Biochemist: Which surface does this minibinder cover on its target, cellular retinoic acid-binding protein 2-like?

Target: MKPNFAGLWQAETSENLERIYKNMGIIGDALEIAINESPKIEIRQSGEYFYIKTESKVVGKVEVSFKVGEIYEVPDHRWRNMKHKTSWVGGGKKLQIRPLNGSGSDPIHVYEMIGDDKLVMYLHALGETAKQTFVKQTDKDK

Starting binder: MKKSFSESDVSFYMEVIQAAADSSSDDEILDYFLKQFDKSEELEKFIKEMLKNVRKLLRKLRR

Co-folded model of the target and the binder:
């Protein structure tokens, strides 16, 4: 049974994110801005089709749509199409998004549900793993 | 206007934040990134918007 990630998700806590950013060479005020980001994620899911919108104070809005199992491409900051392979992993309970033509600095994202109301996003980059935990927004939180 | 940059560009976002924090001017930051990559109006607009956001946050942090 595939998980349902659909919802509006608000970042709540994180683990080890600072270490990933430090390994990217981020220090001082830049690091403070980065670790204090509190992104929101909107996920729409219909079968194997996904739409994911991420909003943050720094980046604004970025969006992606894909079908699990297919490779999708978006321009990266090098203005070359970054190919991503999406797949079900962890016995079909986790959604992995893996860059195919990036470097160790380009994270692999893995999404996992905890119960019905928590979303965990793992970031794997530069030999480290970070974790961001999101809580599902309700009408009262809107 | 549709944005196509993905959240997997985390290292790029961090480089822009760090450059802004290092007191580089917006023109210097734009020149640095646009020299390294194929010229793109979309990339330039994206970096400009991100710099606007970062400058606002830096001002609050440094007060």
């Amino acid at each position: 049974m595939k998980p349902n990630f659909a919802g509006l998700w608000q970042a709540e806590t994180s683990e080890n994110l600072e270490r990933i950013y430090k390994n990217m060479g981020i220090i001082g005020d830049a690091l403070e801005i980065a670790i204090n980001e509190s992104p929101k994620i909107e996920i729409r899911q219909s079968g194997e089709y996904f739409y994911i919108k991420t909003e943050s104070k720094v980046v604004g809005k970025v969006e992606v749509s894909f079908k699990v199992g297919e490779i999708y491409e978006v321009p990266d900051h090098r203005w070359r199409n970054m190919k991503h392979k999406t797949s079900w992993v962890g016995g079909g309970k986790k959604l992995q998004i893996r860059p195919l033509n990036g470097s160790g600095s380009d994270p692999i994202h893995v999404y996992e549900m905890i119960g019905d109301d928590k979303l965990v996003m793992y970031l794997h980059a530069l030999g480290e793993t970070a974790k961001q935990t999101f809580v599902k927004q309700t009408d009262k939180d809107k | 206007m549709k944005k196509s940059f993905s959240e997997s560009d985390v290292s790029f976002y961090m480089e822009v934040i760090q450059a802004a924090a290092d007191s580089s001017s917006d023109d210097e930051i734009l020149d640095y990134f646009l020299k390294q990559f194929d010229k793109s109006e979309e990339l330039e607009k994206f970096i400009k918007e991100m710099l606007k956001n970062v400058r606002k946050l830096l001002r609050k942090l440094r007060r």

Structural biologist: It covers a largely hydrophobic patch around target Y21, M24, I26, A30 and I33, plus the loops carrying V58, V59 and W79. The structures, and every gain, loss or lack of change, are computed rather than measured. Each trial modifies the reference, the best binder so far.

Biochemist: What do the replacements F12→Q, M14→I, D38→Y and E42→W do?

Structural biologist: Predicted binding is greatly reduced, and no reliable pose emerges. Of these positions, only M14 had steady contacts, with target Y21, M24, I26 and A34. Branched isoleucine may fit poorly there, but its effect isn't isolated.

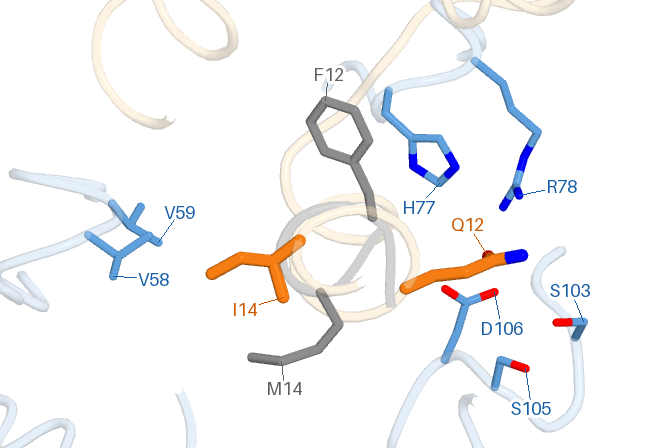
M14→I and F12→Q overlaid on the reference pose, with old side chains gray, new ones orange and target residues, including V59 and H77, blue. Only one of the repeated predictions is pictured each time, with dashes for its possible hydrogen bonds; some don't hold up in repeat predictions, and the text doesn't count them.

Biochemist: And Q18→M alone?

Structural biologist: It is predicted to be very harmful. Glutamine lay against target I26 and A30 and hydrogen-bonded to the I27 backbone. Methionine cannot replace that bond, which may explain why the pose becomes uncertain.

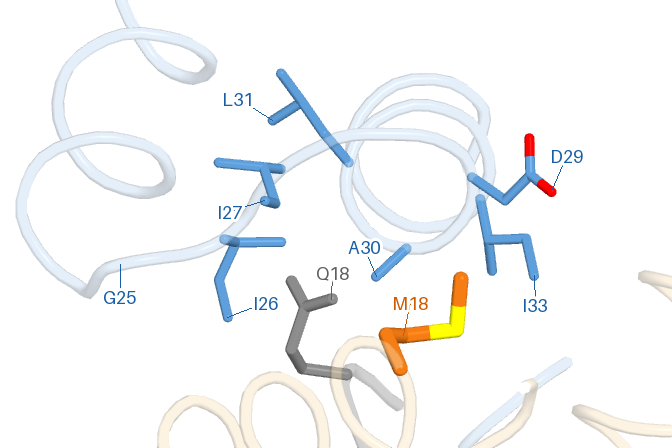
Q18→M overlaid on the reference pose near target I26, I27 and A30.

Biochemist: How about E7→S, D9→F, D38→S and R62→K?

Structural biologist: Predicted affinity is lower. The binder shifts, and serine loses E7's hydrogen bonds to target T54 and Y111. That may outweigh F9's new packing against target V59, V62 and M82. Lysine preserves the salt bridge to target D29.

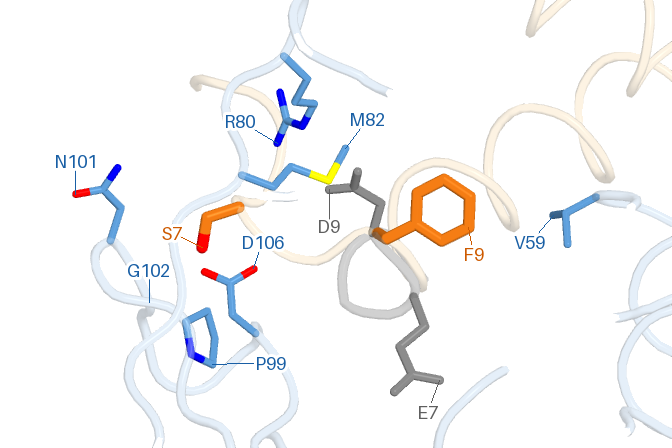
E7→S and D9→F near target V59 and M82, with the old binder overlaid on the new pose.

Biochemist: What happens with V10→M?

Structural biologist: This variant is predicted to bind more tightly and becomes the reference. Methionine keeps valine's contacts with target M24 and P107 and also reaches Y21 and L123. Its longer, flexible side chain probably fills hydrophobic space that valine leaves empty.

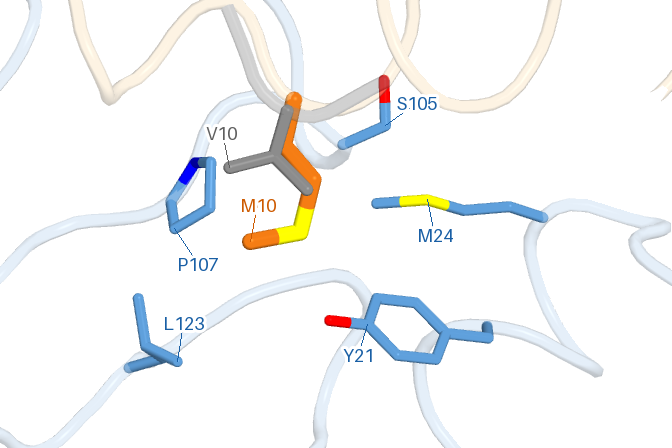
V10→M among target Y21, M24, P107 and L123.

Biochemist: And the charge reversal E42→K?

Structural biologist: Predicted binding is reduced. Either side chain rests on target W79, but the pose moves, and binder E7, D9 and F12 lose interactions with target T54, D76 and H77, respectively. The cost seems indirect.

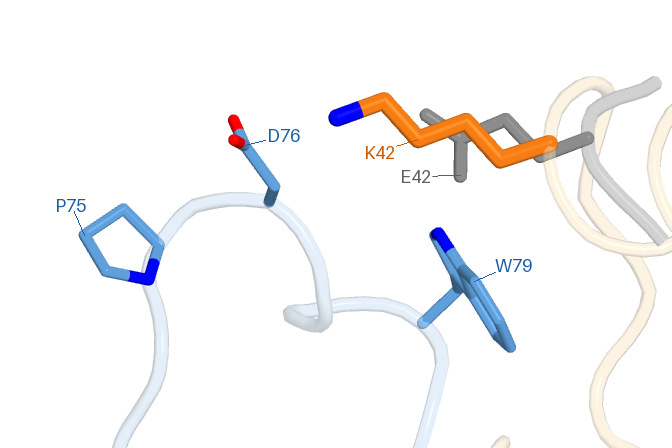
E42→K beside target W79.

Biochemist: What does M14→R do?

Structural biologist: Predicted affinity is much lower. Arginine still meets target Y21, M24 and I26, but no longer A34. Burying a charge in this hydrophobic patch is probably costly.

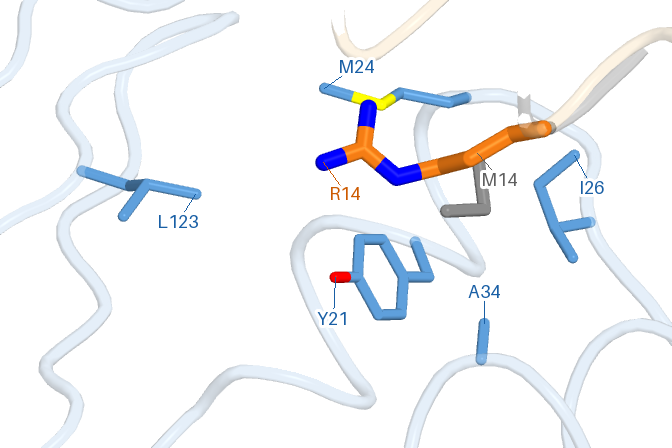
M14→R among target Y21, M24, I26 and A34.

Biochemist: What about M14→F, S40→D and L61→A?

Structural biologist: Together they are predicted to be very harmful. In a shifted pose, phenylalanine misses target A34, aspartate loses S40's hydrogen bond to target W79, and alanine gives up L61's packing against target D29 and E32. Any of these could contribute.

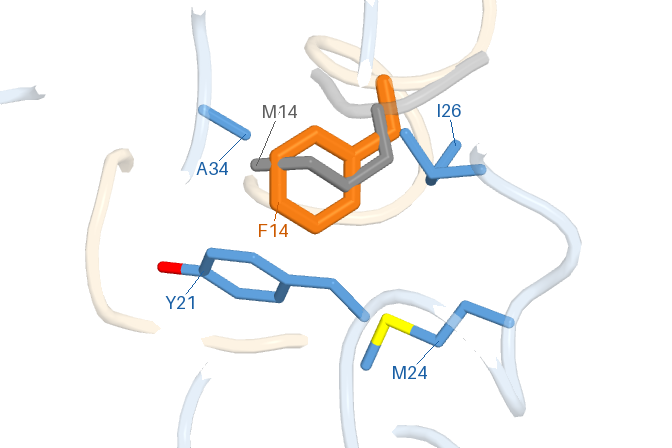
M14→F among target Y21, M24, I26 and A34.

Biochemist: How does the trial of M10→V, V54→A and L58→V go?

Structural biologist: The design is predicted to bind more weakly. V10 gives up target Y21 and L123, and A54 only grazes target V58, although binder V58 still meets target I33. Shorter side chains apparently pack less fully.

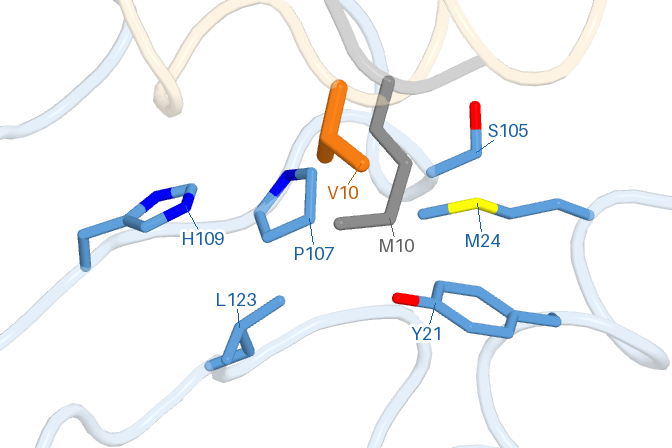
M10→V near target Y21, M24, P107 and L123.

Biochemist: And K3→N, S8→H, M14→L and V54→I?

Structural biologist: Predicted binding is improved, and all four carry forward. H8 trades serine's hydrogen bond to target H84 for one to Y111, and lies against target I97 and H109. L14 retains target Y21 and I26, I54 retains target V58, and N3 makes only glancing contact. Histidine's added packing is a plausible cause, though not tested alone.

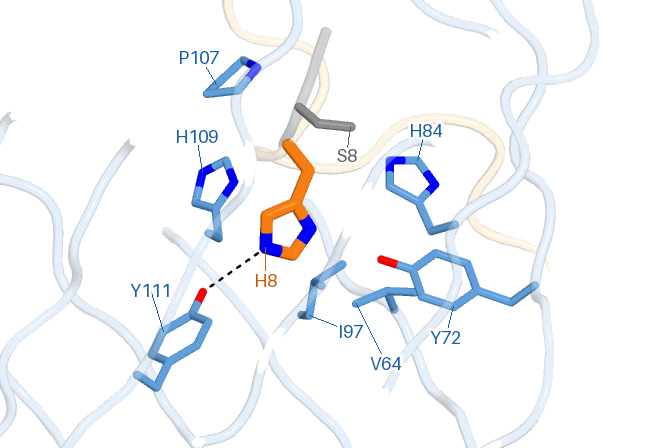
S8→H among target H84, I97, H109 and Y111.

Biochemist: What follows from E7→Y, D9→N, Q18→M and F46→V?

Structural biologist: The set is predicted to be harmful. Y7 gains a hydrogen bond to target E37, and N9 replaces a like-charge approach to target D76 with a hydrogen bond. However, M18 loses the bond to target I27's backbone, and V46 loses target V59. Those losses may dominate.

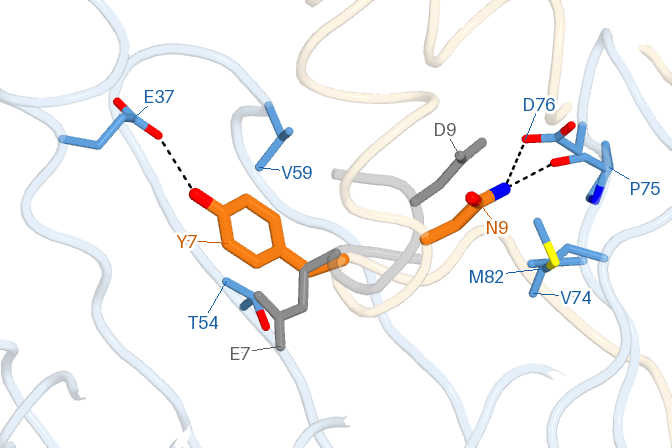
E7→Y and D9→N near target E37, T54 and D76.

Biochemist: How do H8→D, M10→I, F12→M and E15→Q fare?

Structural biologist: Predicted affinity is far lower, with no trustworthy pose. In the reference, H8 bonds to target Y111, M10 sits against target Y21, M24 and P107, F12 touches target H77, and E15 forms a salt bridge with target R78. The blame cannot be apportioned.

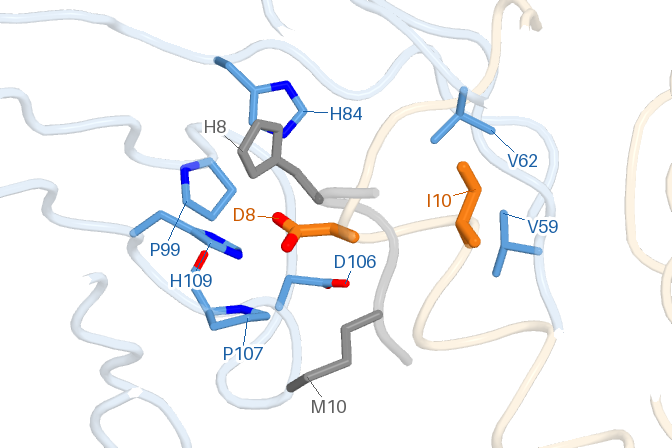
H8→D and M10→I overlaid on the reference pose near target H84, P107 and H109.

Biochemist: And F12→N, F37→L, D38→S and L58→A?

Structural biologist: This variant is predicted to bind far more weakly, and its placement is uncertain. The phenylalanines lay against the target's H77–W79 loop, and L58 against target I33, so both areas may lose packing.

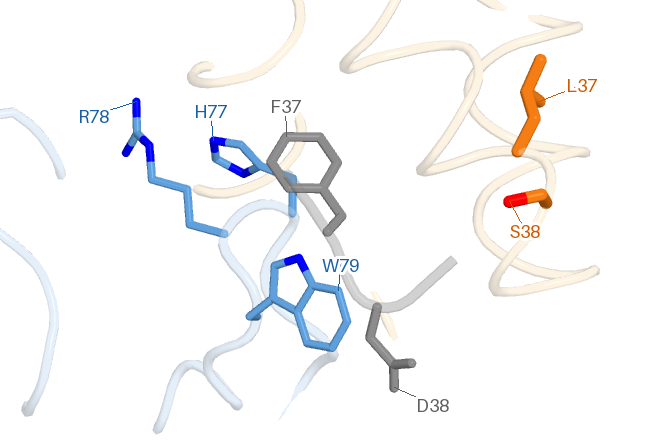
F37→L and D38→S overlaid on the reference pose beside target H77, R78 and W79.

Biochemist: What about H8→R, A21→K, M50→A and L61→M?

Structural biologist: Predicted binding is sharply reduced. Arginine may not fit histidine's site, lysine may crowd target A30, and alanine probably cannot match M50's reach to target V58 and V59. Without a dependable pose, these remain guesses.

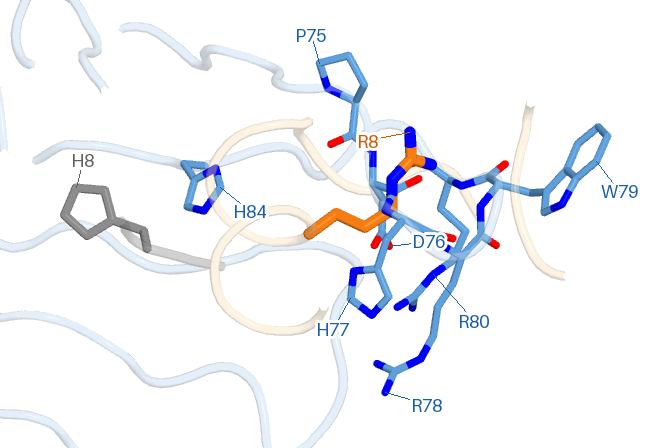
H8→R overlaid on the reference pose near target D76, H77 and H84.

Biochemist: What comes of S4→P, S11→G and E49→F?

Structural biologist: They are predicted to be helpful, giving a new reference. P4 meets target W79 where serine met P75, and F49 covers target V59 and G60, whereas glutamate had no stable partner. G11 gives up a hydrogen bond to target D106. The pose shifts, and binder M1 and N3 form backbone hydrogen bonds with target K61. Both this pairing and the new packing may contribute.

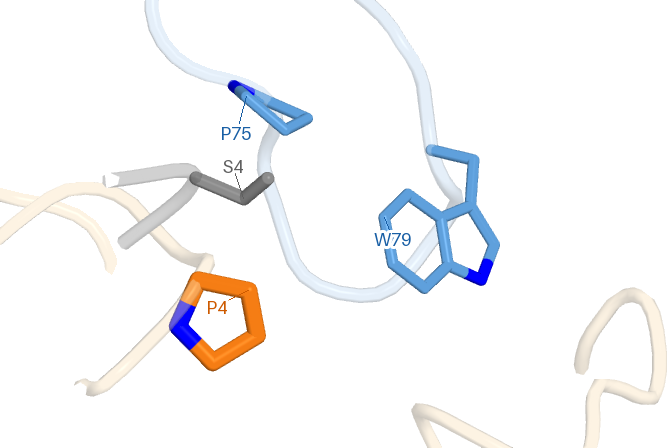
S4→P beside target P75 and W79.

Biochemist: And F5→L, E7→D, D38→H and R62→Y?

Structural biologist: The combination is predicted to be very harmful, leaving no credible pose. Tyrosine cannot keep R62's salt bridge to target D29, aspartate may fall short of target T54, and leucine may cover the target's P75–W79 loop less well than F5.

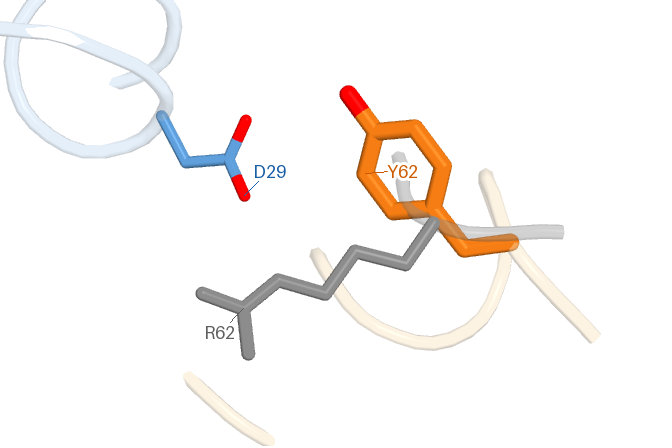
R62→Y overlaid on the reference pose beside target D29.

Biochemist: What do P4→E, F5→P, F12→M and E42→K do?

Structural biologist: Predicted affinity is much lower. All four positions lose their packing against the target's P75–W79 loop, and the shifted binder loses its backbone bonds to target K61. That loop is probably an important anchor.

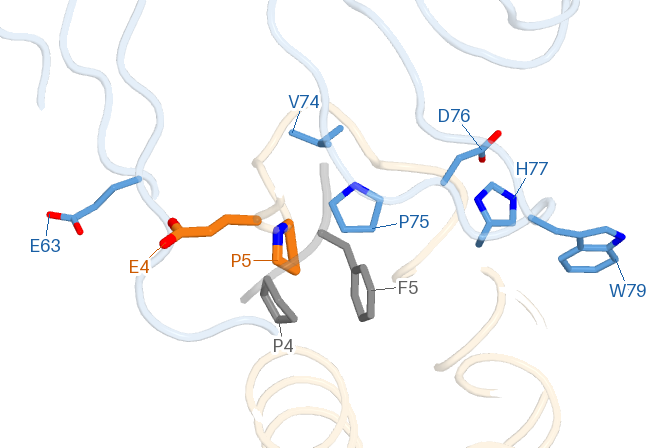
F5→P and P4→E near target E63, P75 and W79.

Biochemist: Which design is best overall?

Structural biologist: The one carrying K3→N, S4→P, S8→H, V10→M, S11→G, M14→L, E49→F and V54→I. It is predicted to bind far more tightly than the start, with a confidently modelled interface.

Final binder: MKNPFSEHDMGFYLEVIQAAADSSSDDEILDYFLKQFDKSEELEKFIKFMLKNIRKLLRKLRR

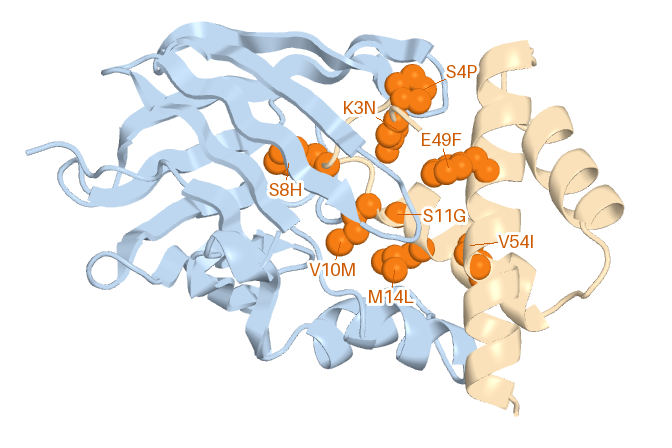
The final complex, with the target pale blue, the binder pale orange and side chains differing from the start as orange spheres.

Biochemist: So what does this target want from a binder?

Structural biologist: The predictions favor hydrophobic packing flanked by specific polar contacts. Binder M10, L14 and I17 cover the target's helical patch, with methionine over valine at position 10 the only gain shown in isolation. Binder Y13, F46, F49, M50 and I54 surround target V58 and V59, while aromatic F5, F12 and F37 hold the target's P75–W79 loop.

Among polar residues, they favor binder Q18 for its bond to the target backbone and, on evidence from grouped replacements, E7 and H8 for hydrogen bonds and a positive charge at 62. They disfavor arginine at 14, methionine at 18, lysine at 42, and combinations that strip away aromatic contacts or shorten the hydrophobic side chains of the binder's last helix.